The target is the Nudix hydrolase domain-containing protein, from Bacteria.

Target sequence: MSESLYTHAGGIVIRFEDKRPQYLLVRSSTDMSCWIFPKGHIKPGESPEMAALREVREETGIIAEILSILCESNFAKETERVRVLYFVMRYRESGDALEDREVKWCGYEEAIATLSFDDAREILRKANAFFRSSL

Starting binder: MPSKEELIDRAAAELRGELPEIQKGYADVYRQLVHFRLRQNPEMSREELKRQLEESYRIYREWAAEAGEALGAEAAAAQ

The structures and binding effects described here are all computed; plausible as they may look, none has been measured.

## Step 1: E66R

The first change replaces Glu66, in helix 3 of the binder, with arginine. With E66R installed, the binder is predicted to prove a far inferior one. In the starting design, Glu66 packs against the target's Phe16 and forms a salt bridge with the target's Arg90, both on strands. The model finds no reliable placement for the arginine version, so its new contacts can't be read. The likely reason is charge: arginine puts a positive group where a negative one had been paired with Arg90, and two positive groups repel. The starting design stays the incumbent, with Glu66 in place.

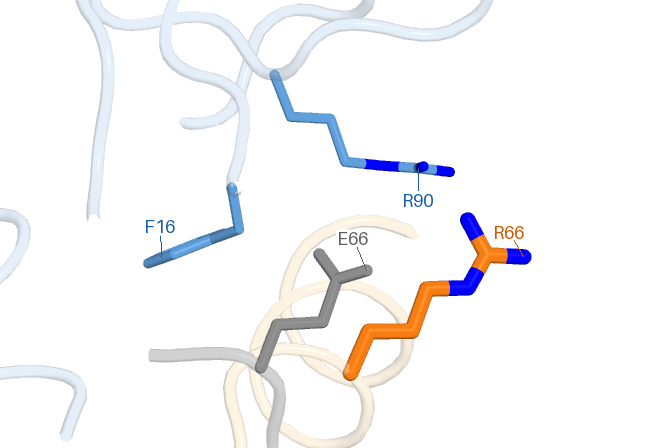
Close-up of E66R, with the old side chain in gray, the new one in orange and the target's Phe16 and Arg90 in blue. Dashes in these pictures mark polar contacts in a single prediction; the discussion ignores those that don't recur across predictions.

## Step 2: E66Q

The same binder position now receives glutamine, which is close to glutamate in size and shape but carries no charge. The E66Q form of the binder is predicted to grip the target much less tightly. What Glu66 offers the target is unchanged from step 1: packing on Phe16 and a salt bridge with Arg90. Again the changed binder has no dependable modelled pose, so we can't say which contacts survive. Glutamine can still form hydrogen bonds, but it can't form a salt bridge, and that missing charge probably accounts for the drop. The incumbent keeps Glu66.

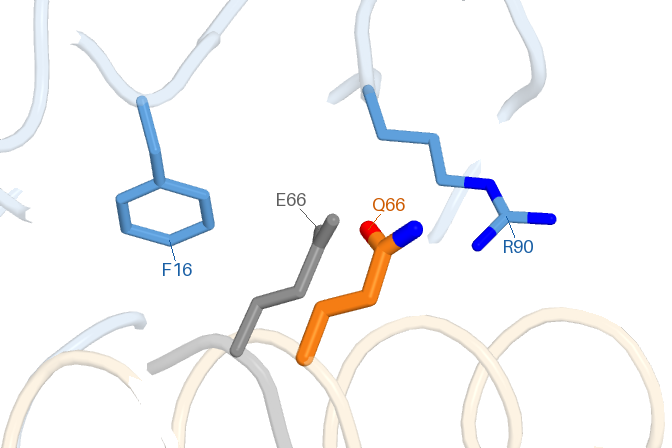
Close-up of E66Q beside the target's Phe16 and Arg90.

## Step 3: Y60F

Tyr60, also in helix 3 of the binder, becomes phenylalanine, a change that removes one hydroxyl group and keeps the aromatic ring. On this prediction, Y60F would make binding much weaker. In the incumbent, Tyr60 packs against Phe130 in a helix of the target. Phenylalanine could in principle pack there too, so the listed contact doesn't explain the size of the loss, and the changed binder has no trustworthy pose to consult. Since the hydroxyl is all that was removed, it is reasonable to infer that this polar group matters. Tyr60 stays.

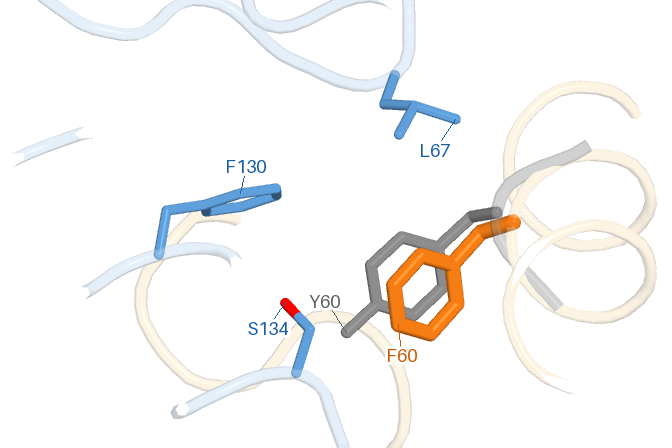
Close-up of Y60F, with the target's Leu67, Phe130 and Ser134.

## Step 4: K4R

This change moves to helix 1 of the binder, where Lys4 becomes arginine. When you put K4R into the binder, predicted affinity for the target falls, plainly though not drastically. Lys4 makes a salt bridge with the target's Glu3. Arginine is also positively charged and could be expected to do the same job, so the contacts don't explain the result. The model doesn't settle on a pose for the arginine version, which leaves the cause open. The incumbent goes forward with Lys4.

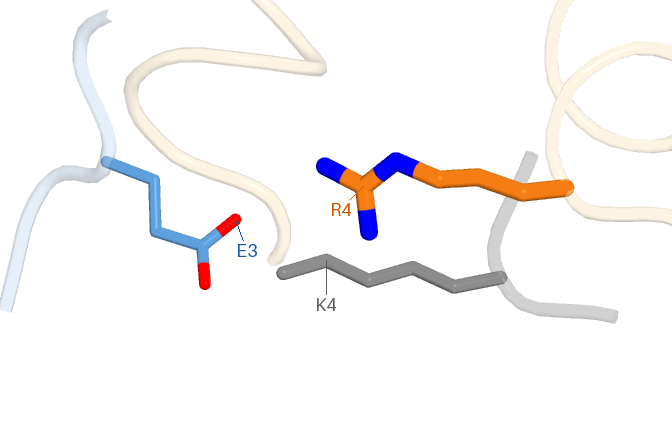
Close-up of K4R, with the target's Glu3.

## Step 5: Q32E

Gln32, in helix 2 of the binder, becomes glutamate, so a neutral polar side chain gains a negative charge. Comment attached to Q32E: it is predicted to hurt binding, by a clear margin. Gln32 does little in the incumbent, only brushing the target's Ile69, a greasy residue on a strand. The glutamate version has no confidently modelled position, so nothing can be said about its new contacts. One plausible reading is that a charge is less welcome than a neutral group beside a hydrophobic side chain. Gln32 is kept.

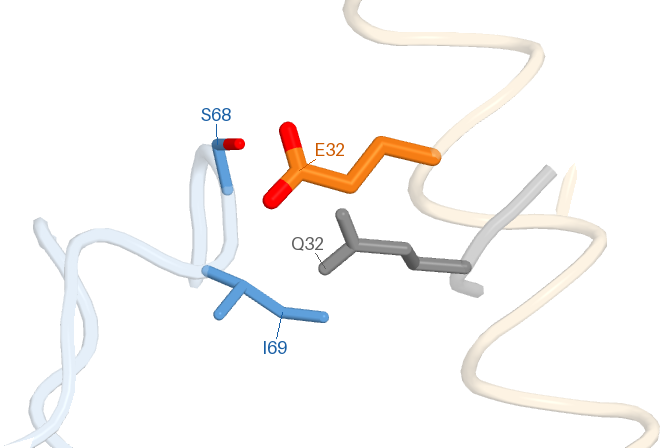
Close-up of Q32E, with the target's Ser68 and Ile69.

## Step 6: L71Y

Leu71, in helix 3 of the binder, becomes tyrosine, which is larger, aromatic and partly polar. With L71Y installed, the binder is expected to prove inferior, again by a plain margin. Leu71 packs against three target residues: Phe131 and Arg132 in a helix, and Leu135 in a loop. How tyrosine would meet them is unknown, because its pose isn't reliable. Tyrosine is considerably bulkier than leucine, and a likely explanation is that this spot has little room for the extra size. The incumbent retains Leu71.

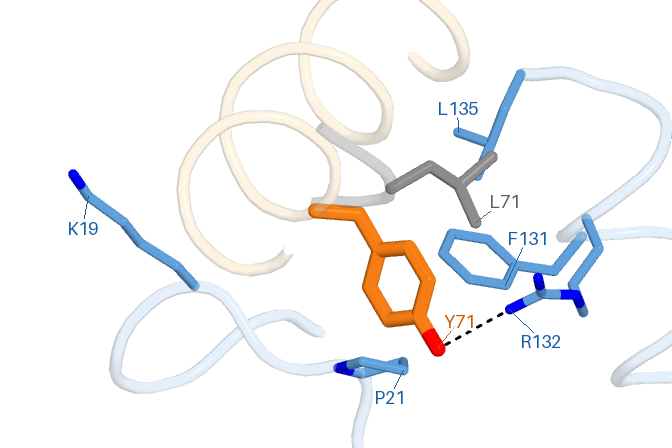
Close-up of L71Y, with the target's Lys19, Pro21, Phe131, Arg132 and Leu135.

## Step 7: W63F

Trp63, in helix 3 of the binder, becomes phenylalanine, a smaller aromatic residue. The W63F form of the binder is predicted to grip the target more tightly. The tryptophan packs on the target's Ile14, Phe16, Leu67, Arg90, Phe130 and Phe131, and hydrogen-bonds to Ser134. The phenylalanine keeps every one of those packing contacts and packs on Ser134 as well, but the hydrogen bond is gone. Nearby, the binder's Tyr60 now also packs on Ser134, while its Glu62 comes close to the target's Glu65, a pairing of like charges. Perhaps the smaller ring simply fits this crowded, greasy pocket with less strain. W63F is carried forward, and the binder containing it becomes the incumbent.

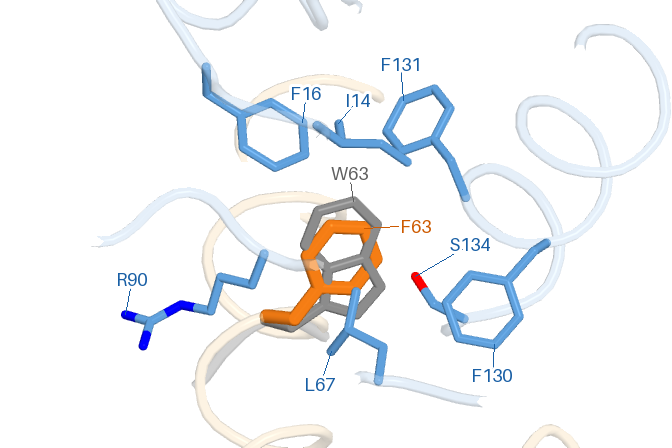
Close-up of W63F, with the target's Ile14, Phe16, Leu67, Arg90, Phe130, Phe131 and Ser134.

## Step 8: A70M

Ala70, in helix 3 of the binder, becomes methionine, a much longer hydrophobic side chain. On this prediction, A70M would make binding weaker. The small alanine packs on the target's Phe16, Lys19 and Phe131; the methionine packs on Phe16 alone. Other binder residues shift too. Ala67 gains packing on Phe16, but Leu33 loses its contact with Ile69, Leu71 loses Arg132, and Tyr60 loses a hydrogen bond from its side chain to the backbone of Ser134. Methionine's extra length probably disturbs a closely fitted surface. The incumbent keeps Ala70.

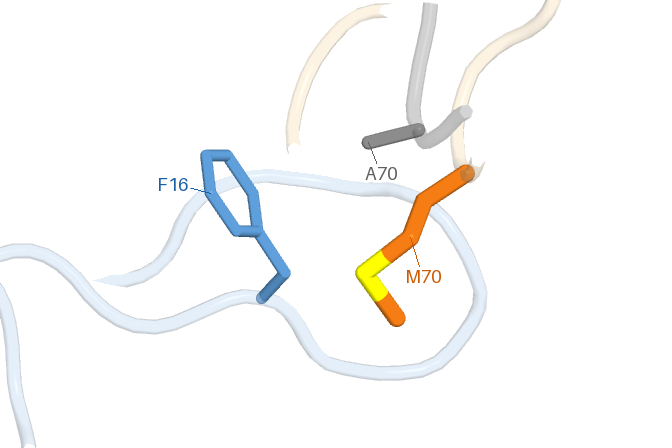
Close-up of A70M near the target's Phe16, with the old binder laid onto the new pose.

## Step 9: A67S

Ala67, in helix 3 of the binder, becomes serine, which adds a single hydroxyl group. When you put A67S into the binder, predicted affinity for the target falls sharply. In the incumbent, Ala67 packs on the target's Phe131, an aromatic residue in a helix. There is no dependable pose for the serine version, so its contacts remain unknown. Serine is only slightly larger than alanine but distinctly more polar, and the inference is that a polar group is poorly suited to a place against an aromatic ring. Ala67 remains.

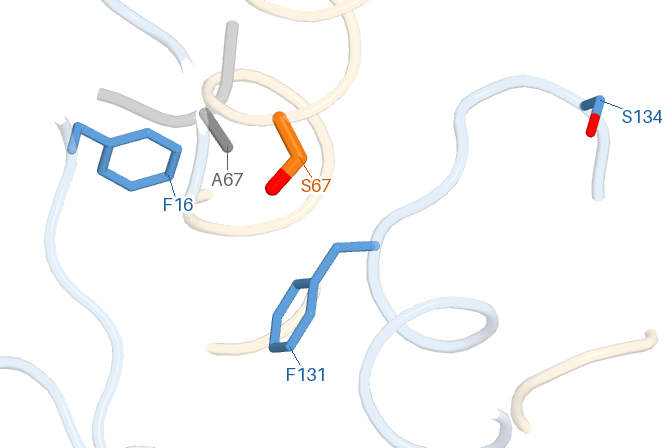
Close-up of A67S, with the target's Phe16, Phe131 and Ser134.

## Step 10: E66D

Position 66 of the binder returns, this time with aspartate, which has the same negative charge as glutamate on a shorter side chain. Comment attached to E66D: it is predicted not to matter for binding. Glu66 packs on the target's Phe16 and pairs with Arg90, and Asp66 does both as well. Set beside steps 1 and 2, this supports the idea that the negative charge is what counts here, more than the exact length of the side chain. As there is no predicted gain, the incumbent keeps Glu66.

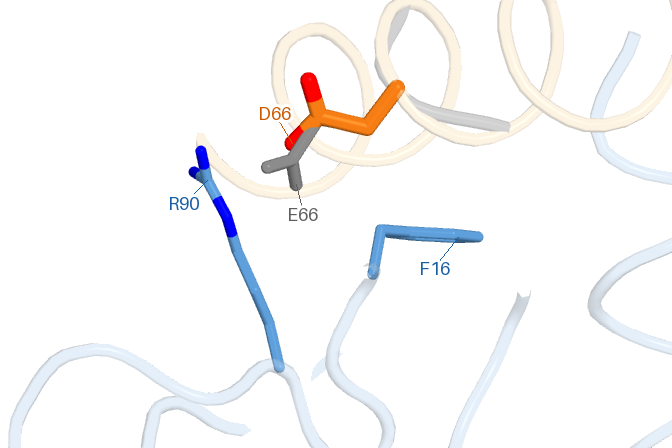
Close-up of E66D, with the target's Phe16 and Arg90.

## Step 11: I22P

Ile22, near the start of helix 2 of the binder, becomes proline. With I22P installed, the binder is predicted to prove far superior. Ile22 has no steady contact with the target, and Pro22 itself only grazes Ser133, in a target loop. The larger differences lie elsewhere. The binder's Tyr26 now packs on Phe130 and Ser133, and its side chain hydrogen-bonds to the backbone of Phe131. In exchange, Leu33 loses packing on Ile69, and Phe36 loses Pro48 and Glu49. Proline is a rigid residue, so it may help by holding the beginning of the helix in a favorable shape, though the contacts can't prove this. I22P joins W63F in the new incumbent.

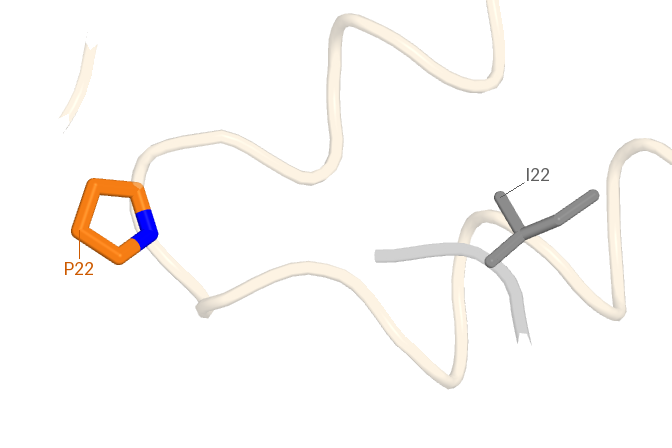
Close-up of I22P, with the old binder laid onto the new pose and no target residue near enough to be drawn.

## Step 12: A70G

Ala70 of the binder is changed again, now to glycine, which has no side chain beyond a hydrogen. The A70G form of the binder is predicted to grip the target much less tightly. Ala70 packs on the target's Phe16, Lys19 and Phe131, and its methyl group is the part that glycine removes. The glycine version lacks a reliable pose, so the loss of those contacts can't be confirmed. Glycine also makes helices more flexible, and either effect could contribute. Alanine stays in the incumbent.

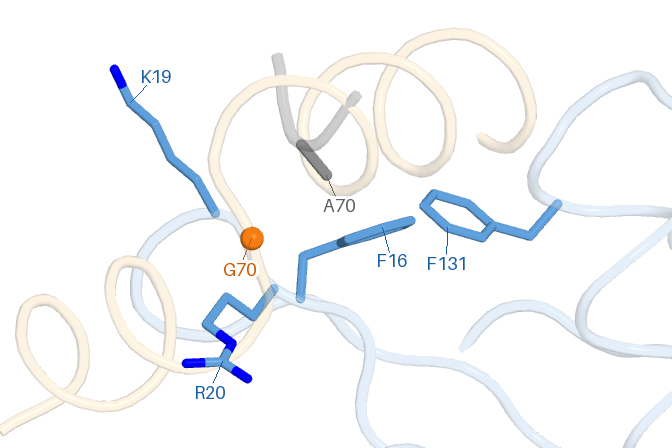
Close-up of A70G, laid onto the earlier design's pose, with the target's Phe16, Lys19, Arg20 and Phe131.

## Step 13: V29R

Val29, in helix 2 of the binder, becomes arginine, trading a small greasy side chain for a long, charged one. On this prediction, V29R would make binding stronger. Valine packs on the target's Ser68 and Phe130. Arginine keeps both contacts and adds hydrogen bonds to Ser68 and to the backbone of Ile69. Close by, the backbones of the binder's Pro22 and Gly25 each gain a hydrogen bond to Ser133, and Tyr26 trades packing on Phe130 for packing on Phe131. A polar side chain probably suits this strand edge and its surroundings better than valine does. V29R is carried forward alongside W63F and I22P.

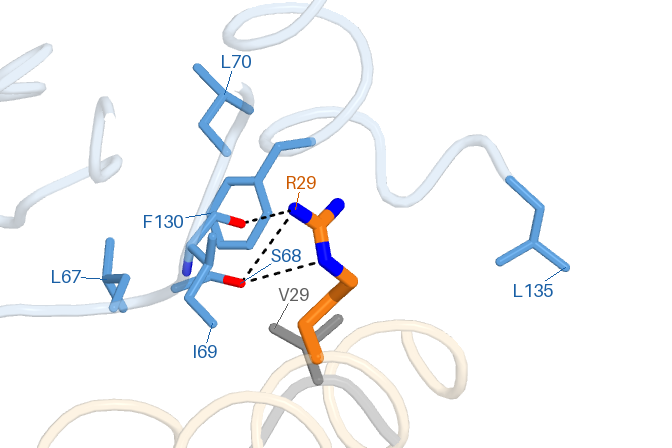
Close-up of V29R, with the target's Leu67, Ser68, Ile69, Leu70, Phe130 and Leu135.

## Step 14: R29S

The new Arg29 of the binder becomes serine, which is still polar but short and uncharged. When you put R29S into the binder, predicted affinity for the target holds at about the same level. Serine packs on the target's Phe130 but loses the packing on Ser68 and both of arginine's hydrogen bonds, to Ser68 and to the backbone of Ile69. Elsewhere, Ala67 gains packing on Phe16. Those hydrogen bonds therefore seem less decisive than they look, and polarity, which arginine and serine share, may be the more important feature. The incumbent keeps Arg29.

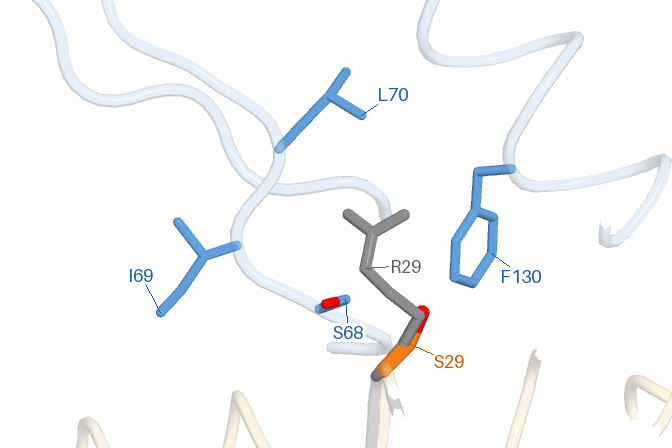
Close-up of R29S, with the target's Ser68, Ile69, Leu70 and Phe130.

## Step 15: L71V

Leu71, in helix 3 of the binder, becomes valine, a slightly smaller hydrophobic residue. Comment attached to L71V: it is predicted to make little difference to binding. Leucine packs on the target's Phe131 and Arg132, while valine holds only Phe131. Around it, Tyr26 gains packing on Phe130 and Phe63 gains Phe131, but Gly25 loses its backbone hydrogen bond to Ser133 and Ala70 loses Lys19. Valine is still greasy and compact, which may be why it is tolerated where the bulkier tyrosine of step 6 is not. Leu71 stays in the incumbent.

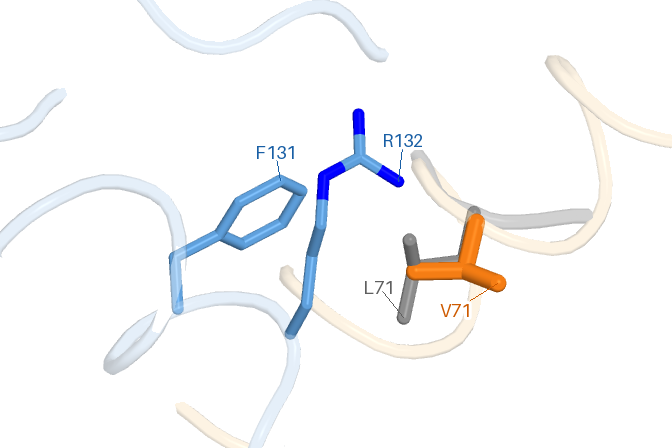
Close-up of L71V, with the target's Phe131 and Arg132.

## Step 16: I59L

Ile59, in helix 3 of the binder, becomes leucine, a hydrophobic residue of the same size but a different shape. With I59L installed, the binder is predicted to prove roughly equivalent. Both side chains pack on the target's Glu65 and Leu67, and leucine also reaches Arg90. The binder's Arg58 loses a salt bridge with Glu65, but it also moves out of its like-charge approach to Arg90. Glu62 no longer packs on Arg90, and Tyr26 gains a backbone hydrogen bond to Ser133. Equal size and greasiness probably explain the even result. Ile59 is retained.

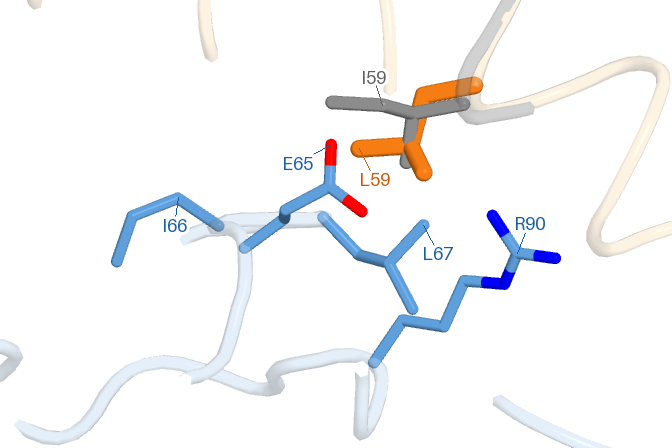
Close-up of I59L, with the target's Glu65, Ile66, Leu67 and Arg90.

## Step 17: F36I

Phe36, in helix 2 of the binder, becomes isoleucine, which is hydrophobic but smaller and not aromatic. The F36I form of the binder is predicted to grip the target about as tightly. Phenylalanine packs on the target's Ile69, Leu85 and Phe87, all on strands; isoleucine keeps only Ile69. Elsewhere, Pro22 loses its backbone hydrogen bond to Ser133, Arg37 loses packing on Glu49, and Glu62 comes close to the like-charged Glu65, while Ala67 gains Phe16. On contacts alone one might expect a loss, and they don't explain why none is predicted. The incumbent keeps Phe36.

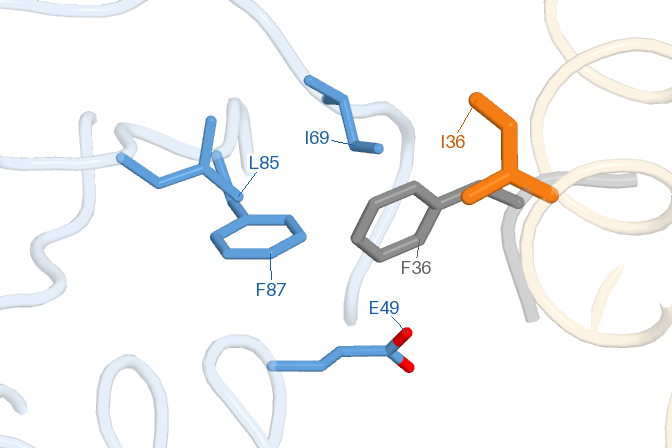
Close-up of F36I, with the target's Glu49, Ile69, Leu85 and Phe87.

## Step 18: E14R

Glu14, in helix 1 of the binder, becomes arginine, a full reversal of charge. On this prediction, E14R would make binding no different, or nearly so. Neither side chain has a steady contact with the target, and the only shift noted at the interface is the binder's Glu62 coming close to the target's Glu65. A side chain that doesn't meet the target has little direct influence on binding, which is probably why even a reversed charge passes almost unnoticed. Glu14 stays, and the incumbent is unchanged.

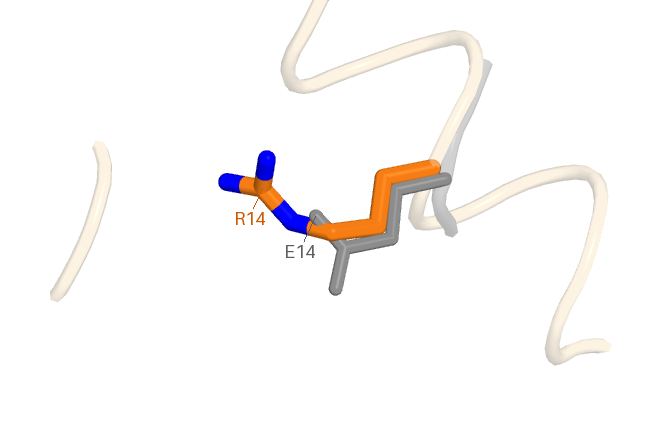
Close-up of E14R, with no target residue near enough to be drawn.

## The best design

The best design is the incumbent from step 13, which carries W63F, I22P and V29R. It is predicted to bind far better than the starting binder.

Final binder: MPSKEELIDRAAAELRGELPEPQKGYADRYRQLVHFRLRQNPEMSREELKRQLEESYRIYREFAAEAGEALGAEAAAAQ

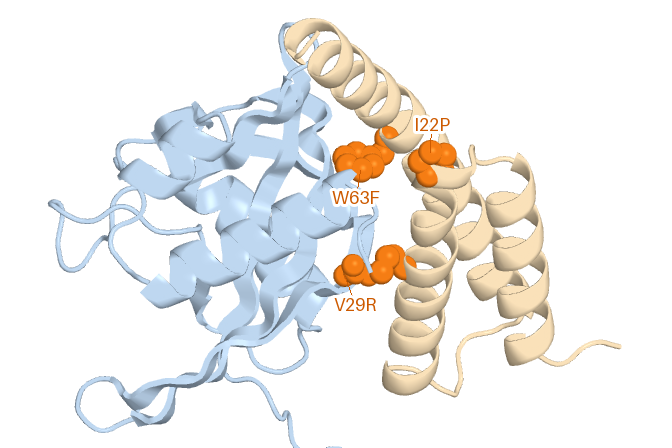
The whole final complex, with the target in pale blue, the binder in pale orange and the side chains that differ from the start as orange spheres.

## What this target wants from a binder

The predictions favor a binder whose third helix carries most of the interface. At its center, position 63 wants an aromatic side chain that fits among the target's Ile14, Phe16, Leu67, Arg90 and Phe130; phenylalanine is preferred to tryptophan. Position 66 wants a negative charge to face Arg90. Aspartate serves about as well as glutamate, while neutral glutamine and positive arginine are both to be avoided.

Against Phe131, small and greasy is the rule. Position 67 favors alanine over serine. Position 70 also favors alanine, with glycine apparently too little and methionine too much. Position 71 accepts leucine or valine but not the bulkier tyrosine. Position 60 should stay tyrosine, since losing its hydroxyl is predicted to be costly. Position 59 takes isoleucine or leucine equally well.

The second helix adds support. Proline at position 22 brings the largest predicted gain, perhaps through its effect on the helix, and comes with new contacts from Tyr26. At position 29, arginine is preferred to valine, and serine matches arginine, so a polar residue seems to matter more than any particular hydrogen bond. Position 36 tolerates either phenylalanine or isoleucine, and position 32 is better left uncharged.

In the first helix, lysine is favored over arginine at position 4 for reasons the contacts don't reveal, and position 14 appears free to vary. Apart from position 66, each of these lessons rests on only one or two substitutions, so they are best treated as well-founded starting guesses for the next design.